# Weighing mutations in a minibinder for antitoxin HicB

The target is the antitoxin HicB from Bacillota.

Target sequence: MSEKDLDYYMSLPYTFAIKRYPDGNYFAEVVELPGCMTEADTRGEALGMLEDAMRGWIELALQDGDPIPEPASTEDFSGRILLRTPKSLHKELVQKAKKEGISLNQYINYQLSRAIKY

Starting binder sequence: MTARDILELLKKNFPEMQKLVMRLAKKPDVKVGMAFVRDPNGNGVPALAVRKGDLIMLVAIAKDGSLYVKARKDGVLISEKKAIELLEN

The predicted pose of the binder on its target:
């Protein structure tokens, strides 16, 4: 029986983002953990305190039984999406794909890619 | 120490700030998270991070027991009053 405890999450390859504010202070955050952040006078202090903030964030989520985001990778995404649409939109998508001579999946991927500027 | 622990300390020692944070947390565009910051005397303390887009208001109880509030919009320091106005609108 596997158990996801604090040590498990602390070992995961979370993404740390750091930037320097205009006044010279440093901001650091855990990208995958909303609101998990710190600021400090030096880069080293910001990163060091971020680990403390991360523990506090994860401990609360564990105590409350809240889901804890795990770091994402491309290997975690199958590329498979299950989508339900209104009947009229479904018909329109099929008709437009057929008009362009491509599959429904190809048409949808094309339109989504253009919409998010991928 | 967790965000719940901070909220309990705020409720006991700074109830008006606790009520404000709870009211703001109900807004759909406001998120409340967990941070660690240095208080005015240089001590590392846990904090609540109240965030709306590029606006972040940090709320902590300093090591000496005083209320510490620090806010930034797009990384630039702003007053507590201005931050609260922006969070409520």
């Amino acid at each position: 029986m596997s158990e996801k405890d604090l040590d498990y999450y602390m070992s995961l390859p979370y993404t740390f983002a750091i930037k320097r504010y205009p006044d010279g202070n440093y901001f650091a955050e855990v990208v995958e953990l909303p609101g998990c952040m710190t600021e400090a006078d030096t880069r080293g202090e910001a990163l060091g305190m971020l680990e403390d903030a991360m523990r506090g964030w994860i401990e609360l989520a564990l105590q409350d039984g809240d889901p804890i985001p795990e770091p994402a990778s491309t290997e975690d995404f199958s590329g498979r999406i299950l989508l339900r649409t209104p009947k009229s939109l479904h018909k329109e998508l099929v008709q437009k794909a057929k008009k362009e001579g491509i599959s429904l999946n190809q048409y949808i991927n094309y339109q989504l890619s253009r919409a998010i500027k991928y | 120490m967790t965000a719940r622990d901070i909220l309990e300390l705020l409720k006991k020692n700074f109830p008006e700030m606790q009520k404000l944070v709870m009211r703001l947390a109900k807004k759909p565009d406001v998120k409340v998270g967990m941070a660690f910051v240095r208080d005015p005397n240089g001590n590392g303390v846990p904090a609540l991070a109240v965030r709306k887009g590029d606006l972040i208001m940090l709320v902590a109880i300093a090591k000496d027991g005083s209320l510490y509030v620090k806010a930034r919009k797009d990384g630039v320091l702003i007053s507590e009053k201005k931050a609260i106005e922006l969070l409520e609108n």

Every structure and binding outcome here is a prediction, with no laboratory measurement behind it.

## 1. Alanine in place of Arg72

What does alanine in place of Arg72 do on the binder's fourth strand? Predicted affinity falls, so the starting design remains the parent sequence. Arginine rests against the target's Tyr21 and forms salt bridges with its Asp23 and Glu39. The alanine variant cannot be placed reliably on the target, but losing a long, positive side chain beside these acids is a likely cause.

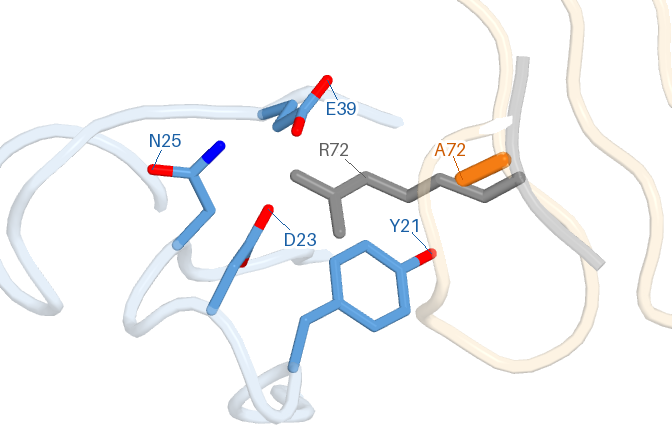
Alanine (orange) in place of Arg72 (gray), with target residues Tyr21, Asp23, Asn25 and Glu39 in blue. These views use one predicted model apiece and draw its polar contacts as dashes; some don't hold up in repeat predictions, and the text doesn't count them.

## 2. Methionine in place of Phe36

How does methionine in place of Phe36 fare on the first strand? It ranks better and enters the parent sequence. Both residues lie against the target's Met49, Asp52 and Ala53 and pair with the backbone of Met37. Methionine trades a hydrogen bond to Thr38 for backbone pairing with Glu39, suggesting that a flexible side chain lets the binder and target strands align more fully.

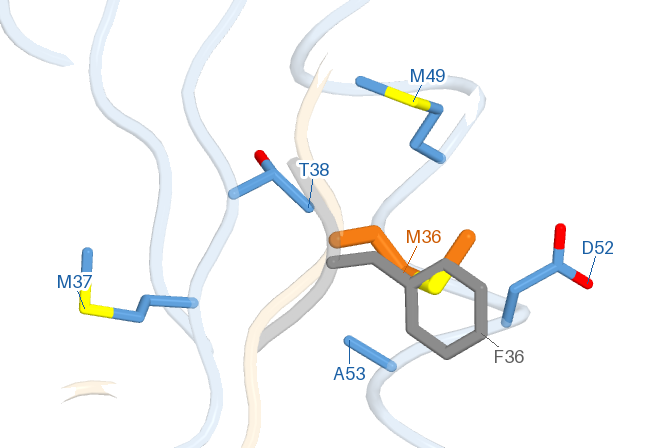
Methionine in place of Phe36, with the target's Met37, Thr38, Met49, Asp52 and Ala53.

## 3. Leucine in place of Ala3

Does leucine in place of Ala3 help in the first helix? The variant is inferior by the score, and alanine stays. Leucine settles against the target's Leu60, which alanine only grazes, but the binder's Thr2 loses its own contact with Leu60. The added bulk may simply displace a useful neighbor.

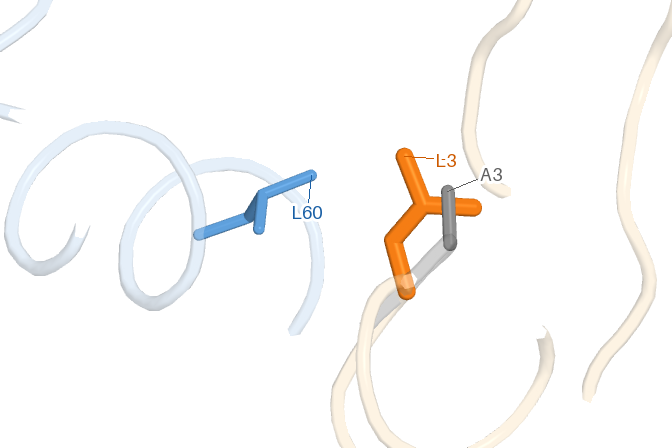
Leucine in place of Ala3, beside the target's Leu60.

## 4. Alanine in place of Ile56

What follows from alanine in place of Ile56 on the third strand? The design ranks worse and is set aside. In the parent sequence, isoleucine makes a hydrophobic contact with the target's Met37. A methyl group probably covers that surface poorly, although the modelled complex is too uncertain to show it.

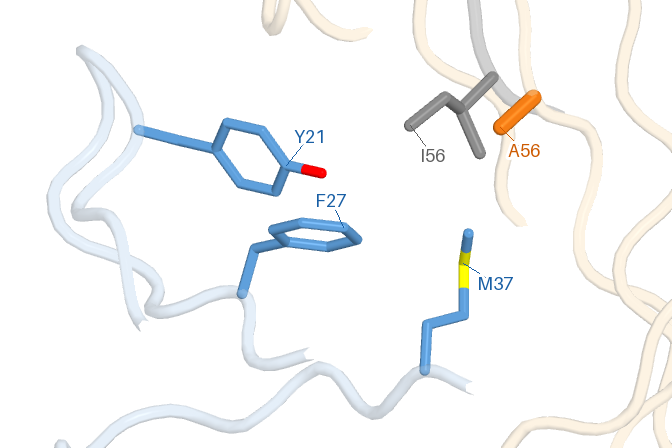
Alanine in place of Ile56, with the target's Tyr21, Phe27 and Met37.

## 5. Isoleucine in place of Arg72

Would isoleucine in place of Arg72 suit the fourth strand? Predicted affinity falls steeply, and arginine is retained. Isoleucine offers hydrophobic bulk but cannot reproduce the salt bridges to the target's Asp23 and Glu39. Together with step 1, this suggests that the site needs charge and reach. With no dependable binding geometry for either variant, the larger penalty here is unexplained.

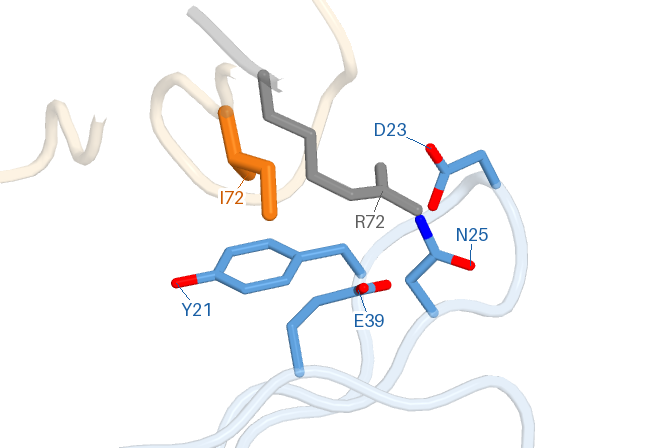
Isoleucine in place of Arg72, near the target's Tyr21, Asp23, Asn25 and Glu39.

## 6. Leucine in place of Lys31

What happens with leucine in place of Lys31 on the first strand? Predicted affinity rises sharply, and the mutation joins Met36 in the parent sequence. Lysine has no consistent partner on the target, whereas leucine sits against its Pro34, whose nonpolar ring plausibly suits a hydrophobic neighbor. The binder's Thr2 also gains the target's Gly56 and its Ile56 gains Phe27, while its Leu58 eases away from Glu39.

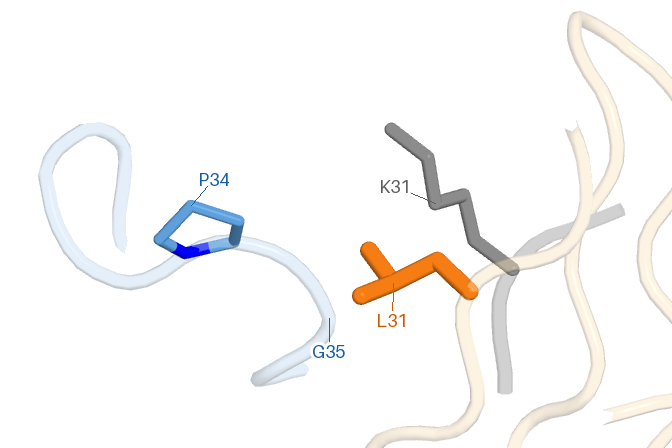
Leucine in place of Lys31, beside the target's Pro34 and Gly35.

## 7. Tyrosine in place of Leu58

How does the third strand take to tyrosine in place of Leu58? Predicted affinity is essentially unchanged, so the parent sequence keeps leucine. Leucine only brushes the target's Met37 and Glu39, while tyrosine presses against both and hydrogen-bonds to Glu39. The fuller contact brings no evident benefit, perhaps because stripping water from polar groups offsets what the bond provides.

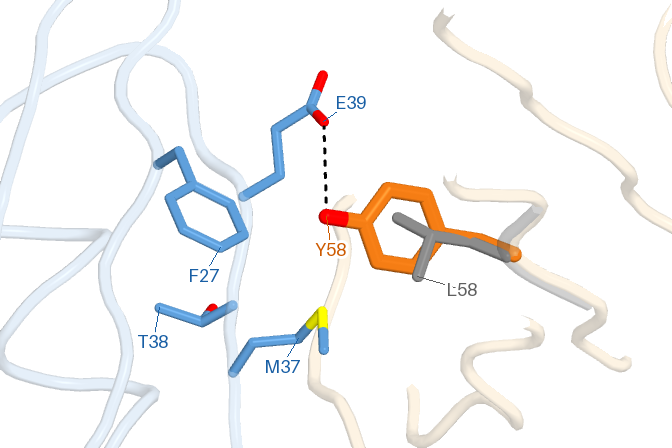
Tyrosine in place of Leu58, with the target's Phe27, Met37, Thr38 and Glu39.

## 8. Tyrosine in place of Met34

Is tyrosine in place of Met34 a good exchange on the first strand? It ranks far worse and is dropped. Like methionine, it pairs with the backbone of the target's Gly35 and Met37 and touches Ala53, Gly56 and Trp57. Farther away, the binder's Thr2 and Arg4 lose the target's Leu60, which Ala3 picks up, and Thr2 also loses Gly56. Fitting the rigid ring may shift the binder's N-terminal end along the target helix.

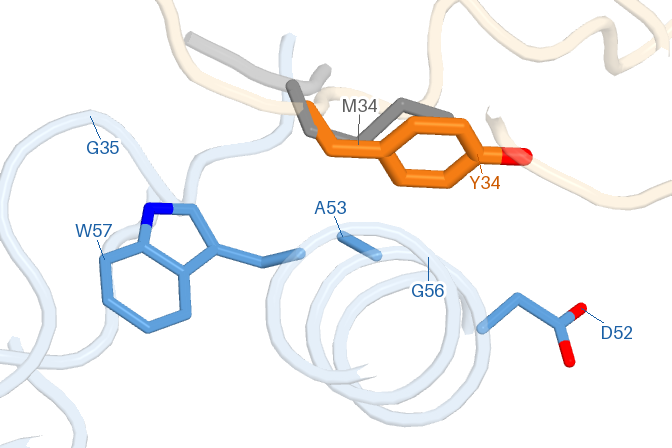
Tyrosine in place of Met34, among the target's Gly35, Asp52, Ala53, Gly56 and Trp57.

## 9. Lysine in place of Leu58

What about lysine in place of Leu58 on the third strand? Predicted affinity falls, and leucine remains. Lysine lies against the target's Met37 and forms a salt bridge with Glu39, residues that leucine hardly reaches, while the binder's Arg38 loses its packing against the target's Glu45. The binder's Lys70 and Arg72 already pair with Glu39, so another positive charge may crowd the site.

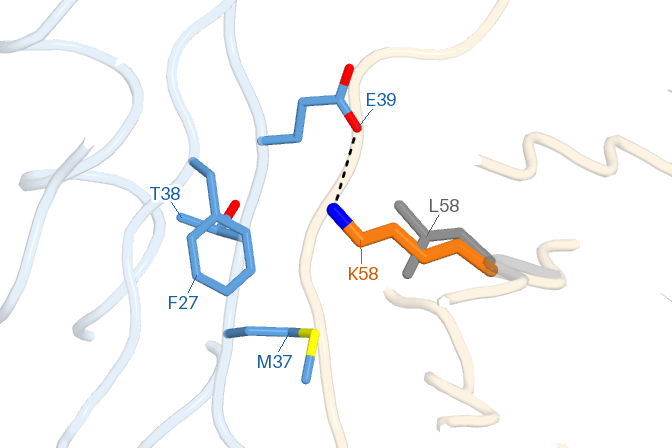
Lysine in place of Leu58, with the target's Phe27, Met37, Thr38 and Glu39.

## 10. Serine in place of Val37

Does serine in place of Val37 make a difference on the binder's first strand? It is inferior by the score and is not kept. Both residues only skim the target's Glu39 and Met49, so the contacts do not explain the result. Valine generally favors strand structure more than serine does, and may help hold this segment in shape.

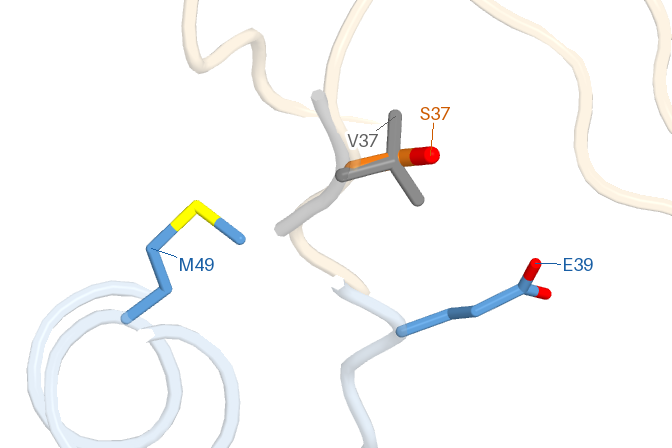
Serine in place of the binder's Val37, near the target's Glu39 and Met49.

## 11. Glutamine in place of Thr2

How does glutamine in place of Thr2 perform in the N-terminal loop? It ranks worse, leaving the parent sequence as it is. Threonine nestles against the target's Gly56, Glu59 and Leu60, but glutamine finds no lasting contact. The binder's Arg4 also loses its hold on Leu60, Gln63 and Asp64. A compact residue here seems to help seat this whole end on the target helix.

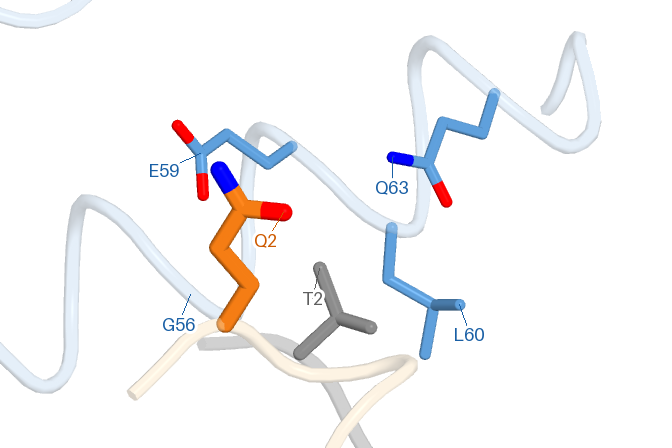
Glutamine in place of Thr2, with the target's Gly56, Glu59, Leu60 and Gln63.

## 12. Phenylalanine in place of Met36

With Leu31 now present, what does phenylalanine in place of Met36 do? Predicted affinity falls, so methionine stays on the first strand. The ring still meets the target's Met49, Asp52 and Ala53, but backbone pairing with Met37 and Glu39 gives way to a hydrogen bond to Thr38. As in step 2, methionine appears to allow better strand alignment.

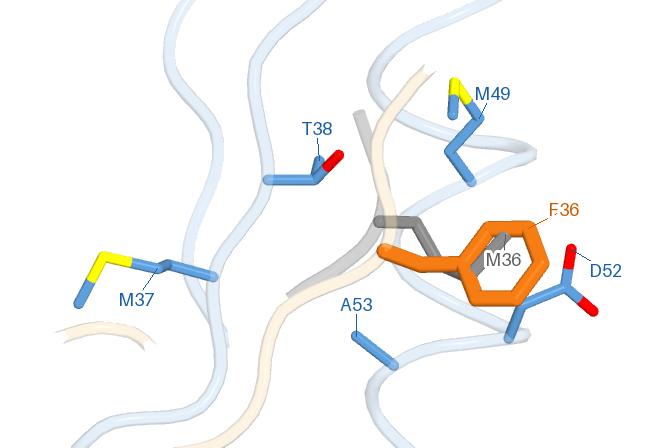
Phenylalanine in place of Met36, with the target's Met37, Thr38, Met49, Asp52 and Ala53.

## 13. Lysine in place of Arg38

Does lysine in place of Arg38 matter on the first strand? The variant is superior by the score and becomes the parent sequence. Both side chains touch the target's Ala40 and form a salt bridge with Glu45, but lysine lies along Met49 where arginine lies along Glu45. It may gain by giving its hydrocarbon stem a nonpolar partner while preserving the charge pair.

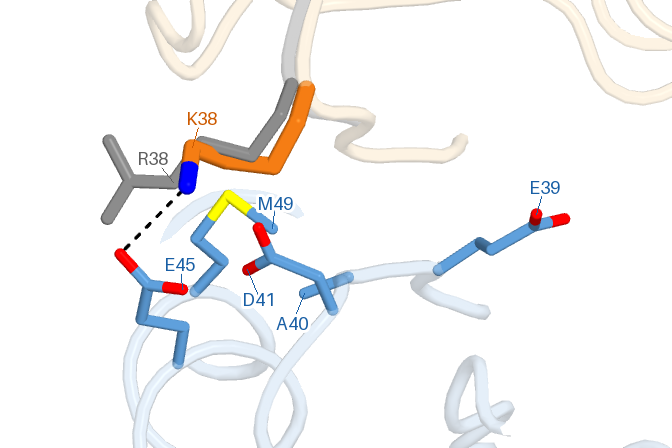
Lysine in place of Arg38, with the target's Glu39, Ala40, Asp41, Glu45 and Met49.

## 14. Valine in place of Arg4

What comes of valine in place of Arg4 in the first helix? The design ranks worse, and arginine is kept. Arginine leans on the target's Leu60, hydrogen-bonds to Gln63 and forms a salt bridge with Asp64. Short, uncharged valine only grazes Leu60 and Gln63. The binder's Thr2 also lets go of the target's Gly56, Glu59 and Leu60, suggesting again that positions 2 and 4 support each other.

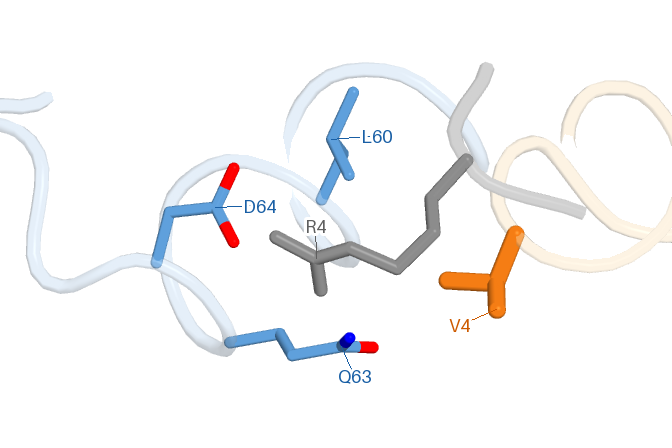
Valine in place of Arg4, beside the target's Leu60, Gln63 and Asp64.

## 15. Alanine in place of Ile56

How does alanine in place of Ile56 fare now that the binder carries Leu31 and Lys38? Predicted affinity falls again, and isoleucine stays. From the third strand, isoleucine covers the target's Phe27 and Met37, while alanine makes no stable contact. The binder's Leu58 gains contact with Met37, but apparently cannot make up for the lost hydrophobic cover.

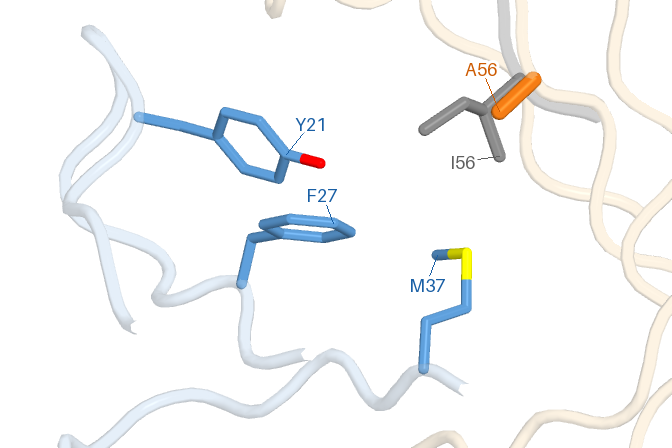
Alanine in place of Ile56, near the target's Tyr21, Phe27 and Met37.

## 16. Tyrosine in place of Arg4

Would tyrosine in place of Arg4 suit the first helix? It is far inferior by the score and is discarded. Arginine's contacts with the target's Leu60, Gln63 and Asp64 dwindle to a glancing touch on Gln63. The binder's Thr2 loses the target's Gly56 and Leu60, and its Met34 loses Ala53. This spread of the disturbance to the first strand may explain why tyrosine costs more than valine.

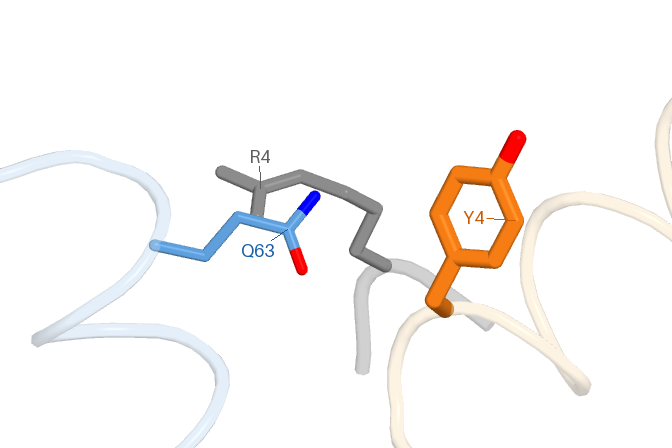
Tyrosine in place of Arg4 near the target's Gln63, with the old binder laid onto the new pose.

## 17. Leucine in place of Met34

What does leucine in place of Met34 bring to the first strand? It ranks worse, so methionine remains. Leucine preserves the backbone pairing with the target's Gly35 and Met37 and the contacts with Ala53 and Gly56, but misses Trp57. Read alongside step 8, this suggests that the site wants a side chain both long and slender.

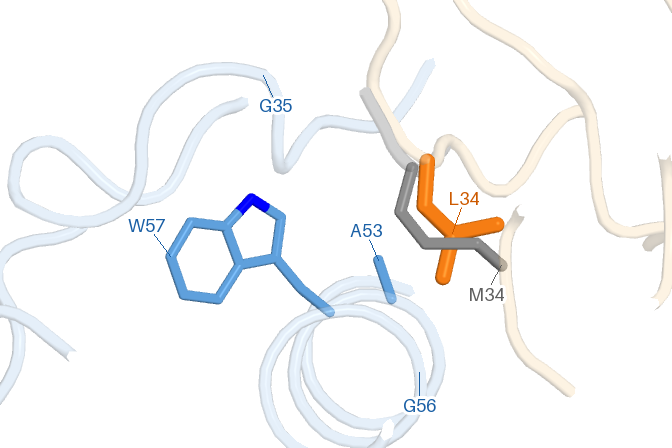
Leucine in place of Met34, with the target's Gly35, Ala53, Gly56 and Trp57.

## What HicB wants from a binder

The best design carries leucine in place of Lys31, methionine in place of Phe36 and lysine in place of Arg38. It ranks far better than the start, and its interface is predicted with confidence.

Final binder sequence: MTARDILELLKKNFPEMQKLVMRLAKKPDVLVGMAMVKDPNGNGVPALAVRKGDLIMLVAIAKDGSLYVKARKDGVLISEKKAIELLEN

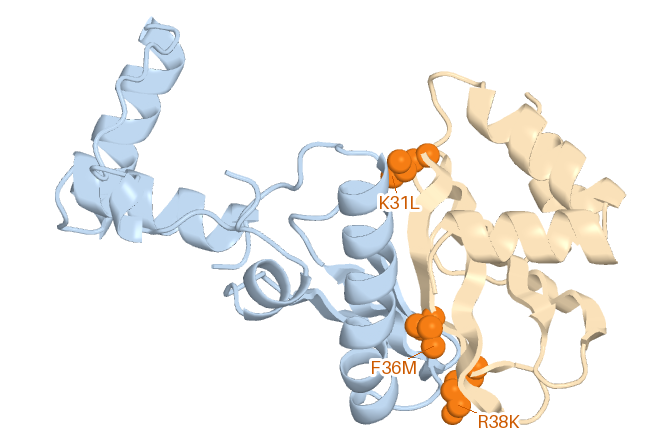
The final complex, with the target in pale blue, the binder in pale orange and the side chains that differ from the start as orange spheres.

The predictions favor a binder strand that pairs with the target's backbone at Gly35, Met37 and Glu39. Flexible methionines at binder positions 34 and 36 reach from it to the target helix, flanked by hydrophobic Leu31 on the target's Pro34 and positive Lys38 on its Glu45 and Met49.

They also favor hydrophobic cover for the target's Phe27 and Met37 from the binder's Ile56, and a long, positive Arg72 facing the target's Asp23 and Glu39. Near the binder's N-terminus, compact Thr2 and charged Arg4 together hold the target helix from Gly56 to Asp64. The binder's Ala35 and Ala49 touch Met37, and its Arg51 and Lys70 pair with Glu29 and Glu39 respectively, though no step tests these positions.

The predictions disfavor aromatic rings at binder positions 4, 34 and 36, shorter side chains at 4, 34, 56 and 72, extra bulk at 2 and 3, serine at 37 and lysine at 58. Added contact alone does not ensure higher predicted affinity, so each mutation is best judged by what it does to the rest of the interface as well.